# Recognition of the BQ5605_C020g09070 protein by a minibinder

The target was the BQ5605_C020g09070 protein.

Target sequence: MLDETDLQQLLSGIEPLLDDVIYTFGTIPLDSPIPPGCIGTFDEREGRTLILPLEIAKTPPALTDVKWAGEWAEITLQIHSSLEAVGFIAAIATTLGIEGISANVMSGFYHDHVFVQWGRRDDAITVIRGFAKKE

Starting minibinder sequence: NPADRPMFFMQLDFYEDENDPLGRPKAKLKVKAPPSPGRSASDDLILTLEAFARGMRALMKGDNPKLRELGRAALEASDAALAEVRREQQ

Computed backbone of the complex, before any changes:
Amino acid sequence: MLDETDLQQLLSGIEPLLDDVIYTFGTIPLDSPIPPGCIGTFDEREGRTLILPLEIAKTPPALTDVKWAGEWAEITLQIHSSLEAVGFIAAIATTLGIEGISANVMSGFYHDHVFVQWGRRDDAITVIRGFAKKE
Amino acid sequence: NPADRPMFFMQLDFYEDENDPLGRPKAKLKVKAPPSPGRSASDDLILTLEAFARGMRALMKGDNPKLRELGRAALEASDAALAEVRREQQ
Repeated sequence: MLDETDLQQLLSGIEPLLDDVIYTFGTIPLDSPIPPGCIGTFDEREGRTLILPLEIAKTPPALTDVKWAGEWAEITLQIHSSLEAVGFIAAIATTLGIEGISANVMSGFYHDHVFVQWGRRDDAITVIRGFAKKE
Repeated sequence: NPADRPMFFMQLDFYEDENDPLGRPKAKLKVKAPPSPGRSASDDLILTLEAFARGMRALMKGDNPKLRELGRAALEASDAALAEVRREQQ
């Protein structure tokens, strides 16, 4: 259970920053080189997941055979990434679920990043800011 | 200390359970945690899922009935993921 002091510190740092770039997710074979412009990867048994700007993902022909999944906005939370923040980020993702907004969360070295459907990005910002105010 | 701050990827989606007569939600949870220095990927995944579960338990203690319901669904998903990770360690 998060104590109140830890929660207040997390809330004071949570100011969402919405990136202007449309991102997409895809997968490539595990032995493939990572395309330039990729902002994140993770390996699964079935392949290497890529997070890539949609504009670059459409660039021919090396990437046109990849099955790209959706159009996503990246929201960066200004709090520093930590184990205690996982529960807080999970609570934010669950609150987005009330509004029907799917969330992909990526924990970076410094900050946590929430990816939501591009068309829901403004709604997601509103939800996150409302959660931070605890009203 | 960066070794104490696991990195992760998490996908969380909610959907209506068509087999539940009350239509209560279910959660789809996918978590990946690359290894931190001095820990295996399985250890970091367990730490991440346990922290996730603590957040869901906090929601279940709150005043919002919809958040309590979604928190329960997400907690069930995280418990299933924990069980799977622990089986794979054996």

All structures and effects described here were computed from models of the binding interface, and none was measured.

## The target's helix at Thr94 and its neighboring strands

The first mutant changed Gly71 to Ala in the binder's second helix, and predicted affinity rose. Both residues only grazed target Thr94. Elsewhere, binder Arg5 gained a salt bridge with target Asp112 and a hydrogen bond to the Ser82 backbone, while binder Pro6 and Leu70 lost their packing against target Leu83 and Thr94, respectively. Alanine favors a helix more than glycine does, so the benefit may have come from a steadier fold. This mutant became the working design.

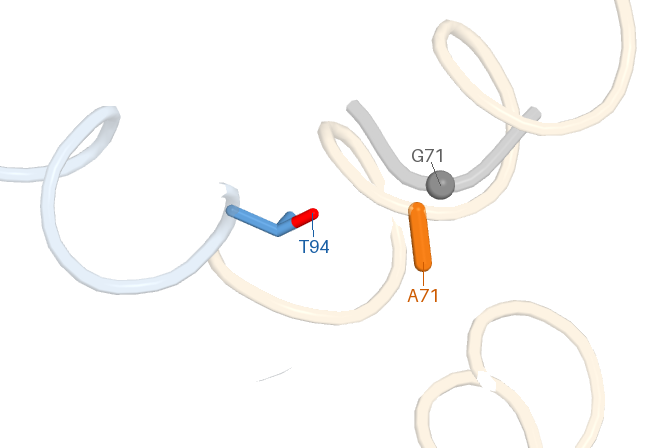
Gly71 to Ala beside target Thr94, with the old side chain in gray, the new one in orange and target residues in blue. Throughout, dashed lines are the polar contacts of just the one model drawn; some don't hold up in repeat predictions, and the text doesn't count them.

Changing Lys32 to Ser, on the binder's second strand, lowered computed binding. Both side chains lay against target Phe42, so no lost contact explained the result. Lysine's longer chain may have covered the ring better, or its charge may have suited the acidic residues nearby. Lys32 was retained.

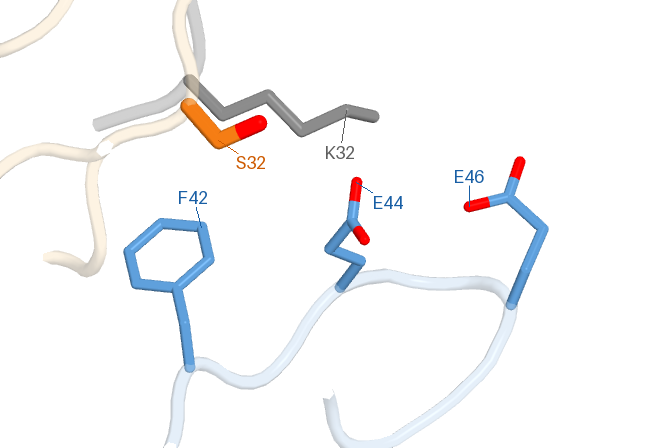
Lys32 to Ser, shown with target Phe42, Glu44 and Glu46.

On the binder's first strand, Phe8 to His had a strongly negative predicted effect. Phenylalanine had packed against target Val86, Val105 and Ser107. Histidine kept the backbone pairing with Ser107 and still touched that residue, but lost both valines and another hydrogen bond to Ser107. A smaller, more polar ring was probably a poor match for this hydrophobic patch, and a new contact between binder Met10 and target Ala90 did not compensate.

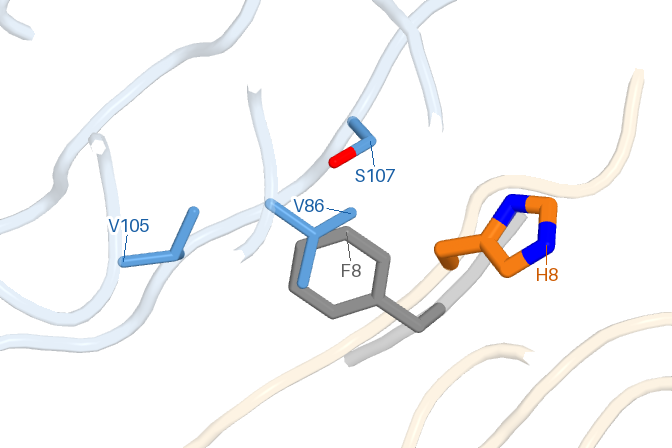
Phe8 to His, shown with target Val86, Val105 and Ser107.

When Leu67 was changed to Ile in the second helix, predicted affinity fell. Leucine had spanned target Thr94, Thr95 and Ile98, whereas isoleucine held only Ile98. The two are similarly hydrophobic, which suggested that shape mattered: isoleucine branches closer to the backbone and apparently could not cover the threonines. The working design kept Leu67.

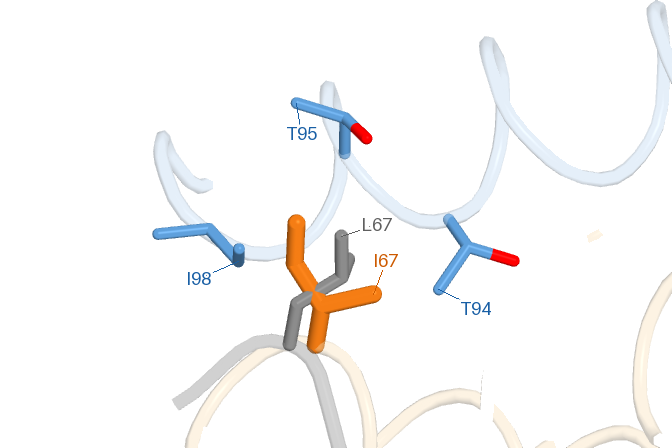
Leu67 to Ile, shown with target Thr94, Thr95 and Ile98.

The next mutant combined Pro2 to Ser, Lys32 to Ser and Pro34 to Ser, and was expected to reduce affinity. Binder Pro2 had rested on target Phe109 and Pro34 on Phe42, as proline rings often do on aromatic faces. Ser2 found no lasting partner and Ser34 only brushed Phe42, although Ser32 still packed there. Binder Arg5 also lost its bond to the target's Ser82 backbone. Since the change at position 32 had been unfavorable alone, the cost of removing the prolines remained uncertain.

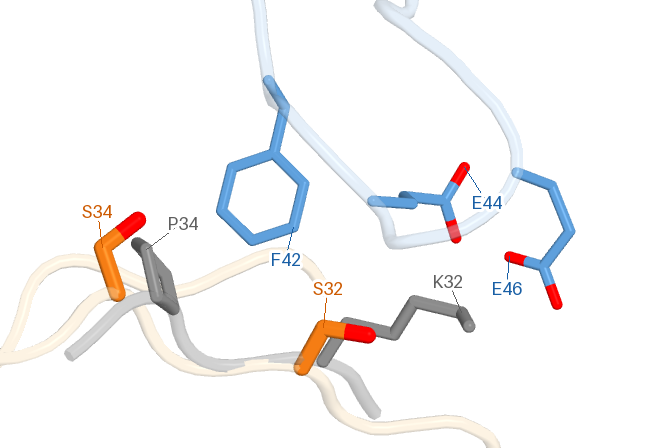
Lys32 to Ser and Pro34 to Ser, shown with target Phe42, Glu44 and Glu46.

## The binder's first helix and first strand

With Thr48 to Val, Met56 to Tyr and Ala58 to Val, all in the first helix, computed binding went up. Val48, like the threonine before it, made only glancing contact with target Val86. Tyr56 kept methionine's contact with target Ala90 but gave up Thr94. Val58 packed against target Asp3 and Leu7, where alanine had merely skimmed Asp3.

Around these changes, binder Arg5 and Phe52 gained contact with target Val86 and Met10 with Ala93, while binder Lys66 left Ile98. The helix may have seated better as a whole, though no single change could be credited. All three were carried into the working design.

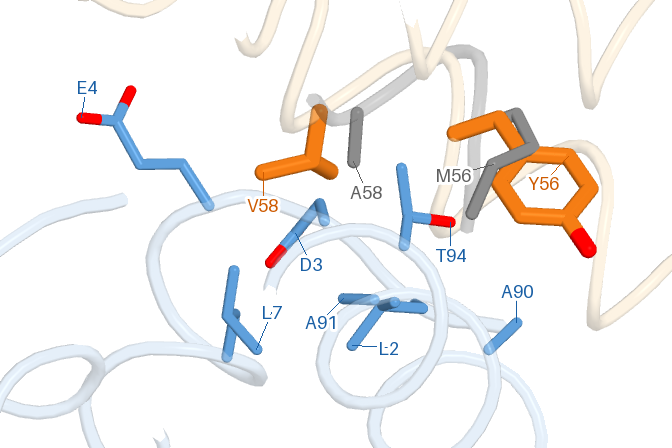
Ala58 to Val and Met56 to Tyr, shown with target Leu2, Asp3, Glu4, Leu7, Ala90, Ala91 and Thr94.

Predicted affinity fell sharply for the combination of Pro6 to Glu, Phe9 to Leu and Gln11 to Glu. Binder Gln11 had packed against target Asn104 and hydrogen-bonded to it, but glutamate, which lacks the amide's hydrogen donor, hardly engaged it. Leu9 kept target Phe42 and added Met106. Glu6 touched several target residues only lightly, and its neighbor Arg5 lost its packing on target Ser81, Ser82 and Val86. The missing amide and the disturbed loop were both plausible causes, and the mutant was set aside.

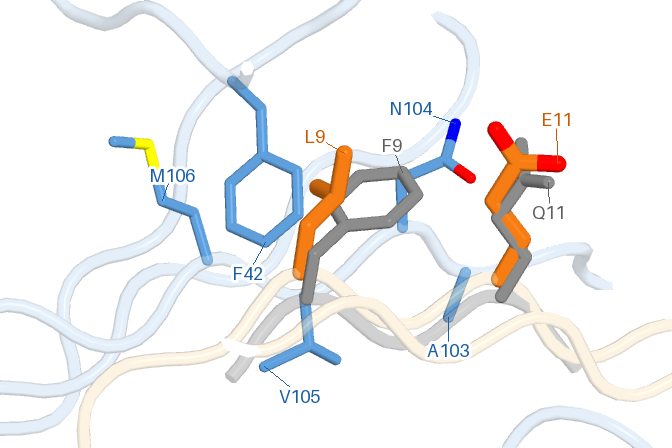
Phe9 to Leu and Gln11 to Glu, shown with target Phe42, Ala103, Asn104, Val105 and Met106.

Arg54 to Trp, in the first helix, left computed binding about the same. Arginine had lain against target Met1, whereas tryptophan made only marginal contact with Glu84 and Gly87. Binder Lys66 regained target Ile98, and Leu59 lost Phe131. The large ring evidently found no pocket to fill, and Arg54 stayed.

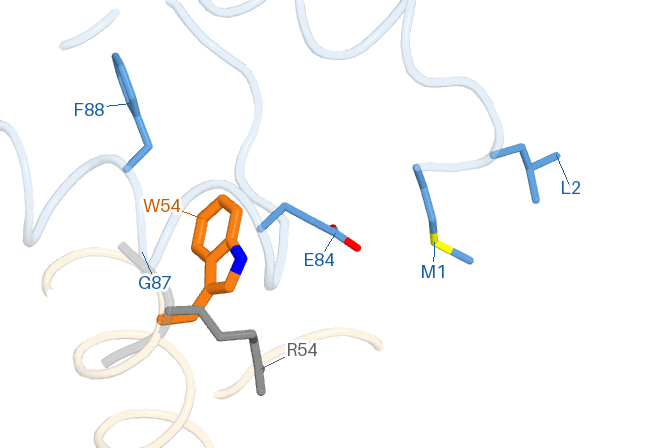
Arg54 to Trp, shown with target Met1, Leu2, Glu84, Gly87 and Phe88.

The predicted effect of Phe14 to Tyr, on the first strand, was negative. Tyrosine preserved the packing on target Thr94 and Gly97 and even added a hydrogen bond to Thr94, so the contacts alone did not explain the decline. One possibility was that the hydroxyl cost more to strip of water and accommodate than its bond repaid. Phenylalanine was kept.

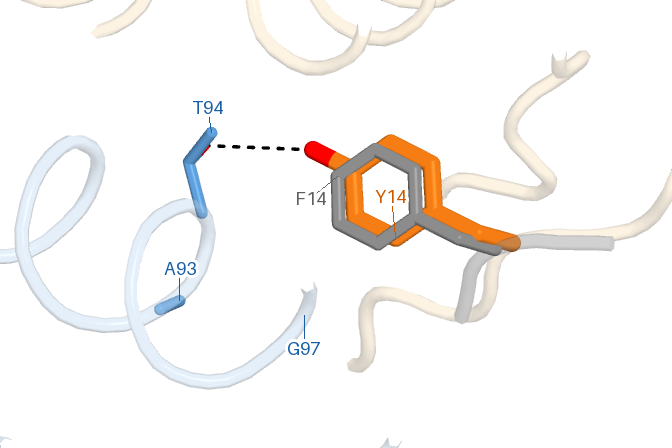
Phe14 to Tyr, shown with target Ala93, Thr94 and Gly97.

A mutant carrying Gln11 to Leu, Phe14 to Leu, Tyr56 to Gln and Asp63 to Asn was expected to reduce affinity greatly. Leu11 could not form glutamine's hydrogen bond to target Asn104. Leu14 kept target Thr94 but exchanged Gly97 for Ile98, and Gln56 loosened the contact that tyrosine had made with Ala90. Binder position 63 had no stable partner in either form. Several hydrophobic contacts had altered along with the lost bond, so the damage could not be assigned to one site. None of the changes was adopted.

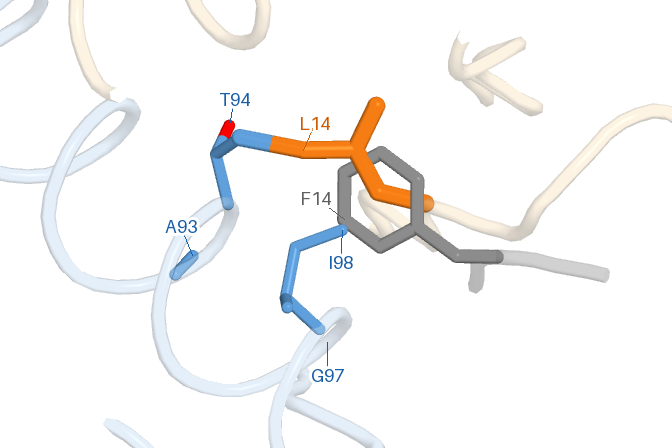
Phe14 to Leu, shown with target Ala93, Thr94, Gly97 and Ile98.

Computed binding went down steeply with Pro2 to Val, Met10 to Ile, Gly55 to Tyr and Asp63 to Glu. Val2 lost proline's contact with target Phe109. Ile10 still paired with and packed on target Val105, but lacked methionine's reach to Ala90 and Ala93. Glu63 stayed clear of the target.

Tyr55 made extensive new contacts, with target Leu2, Leu7, Leu10, Gly87 and Phe88, and bonded to the Glu84 backbone. Meanwhile binder Met7 lost target Gly108, and Phe8 lost Val105 and a bond to Ser107. A bulky ring in place of glycine may have shifted the binder at the strand's expense, although the changes were not tested separately. The working design remained as it was.

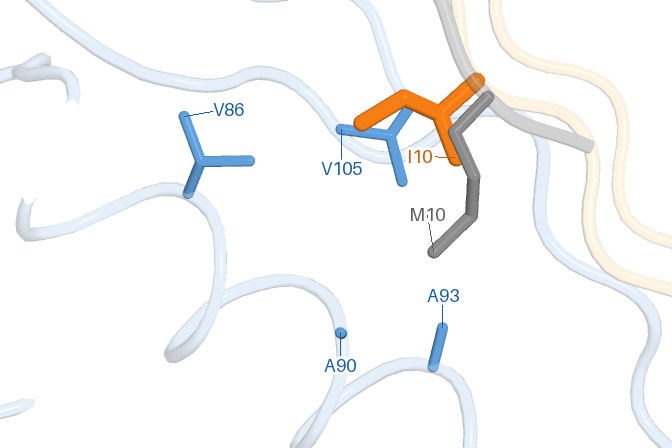
Met10 to Ile, shown with target Val86, Ala90, Ala93 and Val105.

## The rim at Ser102 and the faces of the target's sheet and helix

Asp13 to Glu made no appreciable difference to predicted affinity. Aspartate, on the binder's first strand, had hydrogen-bonded to target Ser102, and the longer glutamate only grazed it. Binder Phe9 picked up a contact with target Asn104. The bond to Ser102 therefore seemed dispensable, but the change was not adopted on its own.

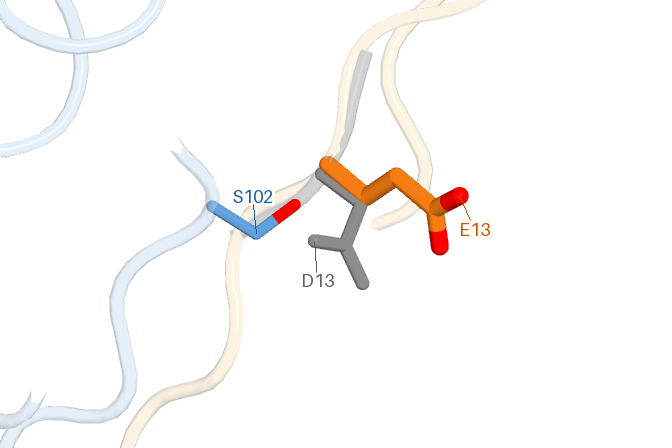
Asp13 to Glu beside target Ser102.

Asp13 to Glu was then combined with Asp44 to Asn, Ala74 to Ser and Ala81 to Lys, and the predicted effect was positive. Glu13 again gave up the bond to target Ser102, and binder positions 44 and 81 had no persistent target contact before or after. In the second helix, Ser74 donated or accepted a hydrogen bond at target Thr94, which alanine had only approached. Binder Met10 lost target Ala93, and Leu59 lost Phe131.

Because Glu13 alone had been neutral, the gain probably lay with the other changes. The serine bond was the most visible candidate, but positions 44 and 81 also made the binder less negative, which could have suited this acidic target. All four changes entered the working design.

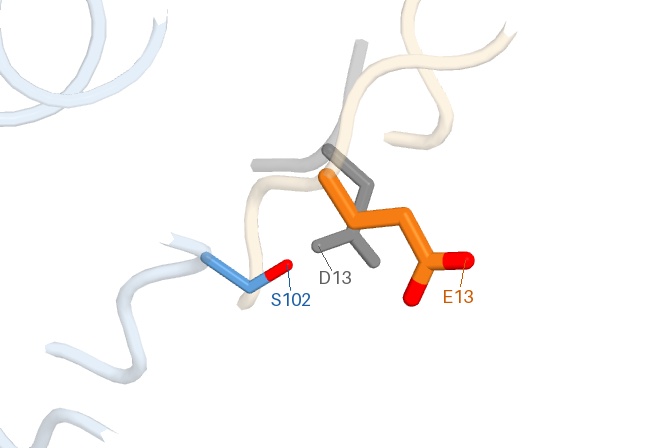
Asp13 to Glu in the combined mutant, shown with target Ser102.

Together, Pro2 to Arg, Met7 to Phe, Met10 to Phe and Lys32 to Ser left computed binding essentially level. Arg2 abandoned target Phe109 for His80 and Ser81, hydrogen-bonding to the histidine, while Phe7 kept Gly108 and took up Phe109. Phe10 retained the pairing with target Val105 and extended to Ile89 and Ala93, though binder Phe8 lost Val105. Ser32 stayed on target Phe42. The new contacts may have offset the earlier cost of serine at that position, but the mutant was not carried forward.

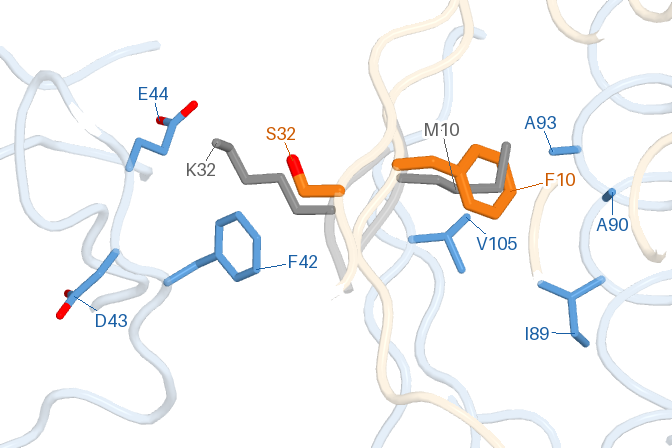
Met10 to Phe and Lys32 to Ser, shown with target Phe42, Asp43, Glu44, Ile89, Ala90, Ala93 and Val105.

For Arg57 to Leu, Leu67 to Phe and Ala71 to Ile, the predicted effect was severely negative. The complex could no longer be modelled with confidence, so new contacts could not be read. Binder Arg57 had made no regular target contact, but Leu67 had covered target Thr94, Thr95 and Ile98, and Ala71 had sat close to Thr94. Enlarging both may have overcrowded the meeting of the helices, an inference that the uncertain model could not confirm. The mutant was discarded.

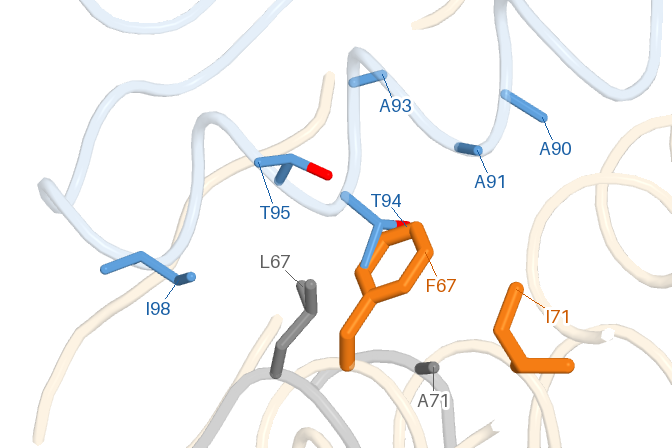
Leu67 to Phe and Ala71 to Ile, laid onto the working design's pose, with target Ala90, Ala91, Ala93, Thr94, Thr95 and Ile98.

Met10 to Ser, Gly55 to Leu, Arg57 to Phe and Val58 to Ile brought a large fall in predicted affinity. Ser10 preserved the backbone pairing with target Val105 but lost the side-chain packing. Leu55 pressed against target Gly87, Phe88 and Ala91, while binder positions 57 and 58 were not in steady contact in either design. Hydrogen bonds from binder Phe8 to target Ser107 and from Ser74 to Thr94 disappeared. As with tyrosine, bulk at position 55 coincided with losses elsewhere, but both mutants had also altered Met10, so the two explanations stayed entangled. These changes were dropped.

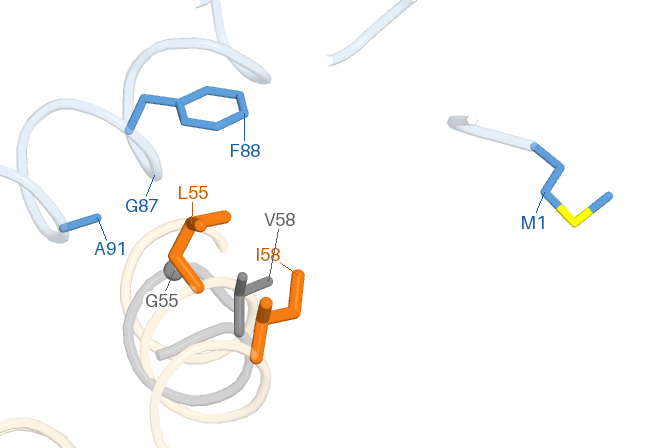
Gly55 to Leu and Val58 to Ile, shown with target Met1, Gly87, Phe88 and Ala91.

A mutant with Phe9 to Leu, Leu12 to Val, Arg57 to Lys and Ser74 to Thr was expected to reduce affinity markedly. Leu9 again touched target Phe42 and Met106, and Lys57 had no lasting partner. Val12 kept target Ala93 but lost both Thr94 and leucine's backbone hydrogen bond to Ala103, while Thr74 failed to reproduce serine's bond to Thr94. Binder Lys32 took over the salt bridge to target Glu44 from Lys30, and Met10 regained Ala90 and Ala93. Shortened strand pairing and a weaker hold on Thr94 offered a likely, though unproven, explanation. The working design was kept.

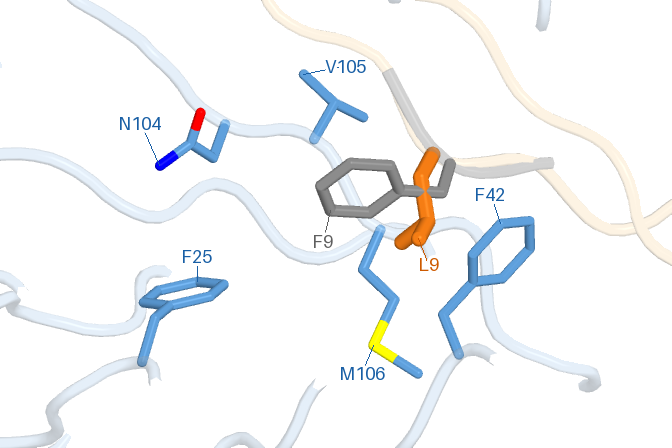
Phe9 to Leu, shown with target Phe25, Phe42, Asn104, Val105 and Met106.

## What the target favored

The best design overall carried Asp13 to Glu, Asp44 to Asn, Thr48 to Val, Met56 to Tyr, Ala58 to Val, Gly71 to Ala, Ala74 to Ser and Ala81 to Lys. Its interface was modelled with confidence, and its predicted binding was far better than that of the starting design.

Final minibinder sequence: NPADRPMFFMQLEFYEDENDPLGRPKAKLKVKAPPSPGRSASDNLILVLEAFARGYRVLMKGDNPKLRELARASLEASDAKLAEVRREQQ

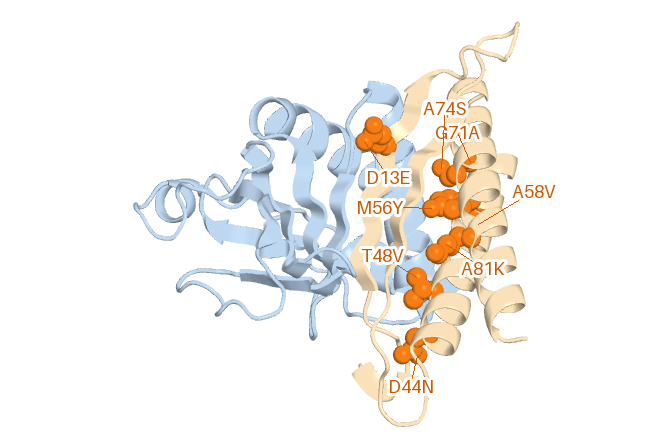
The final complex, with the target in pale blue, the binder in pale orange and side chains that differ from the start as orange spheres.

The predictions favored a binder strand that paired through residues 8, 10 and 12 with target Ser107, Val105 and Ala103. Along it, the clearest preferences were for phenylalanine at position 8, against the target's valines, and at position 14, against Thr94 and Gly97. Evidence from combined changes also supported Phe9 on target Phe42, a long or large hydrophobic residue at 10, the Gln11 amide beside target Asn104, and Leu12. On the flanks, binder Arg5 and Lys30 paired with target Asp112 and Glu44, and lysine was preferred to serine at 32.

Against the target's helix, the models favored a closely fitted, mostly hydrophobic surface of binder Ala51, Phe52, Tyr56, Leu59, Leu67 and Leu70, with a small Ala71 and with Ser74 bonded to target Thr94. Binder positions 13 and 54 tolerated the substitutions tried. The changes to avoid were histidine at 8, tyrosine at 14, isoleucine at 67 and, less certainly, bulk at 55 or 71. New contacts did not reliably raise predicted affinity, especially when they came with losses along the paired strand.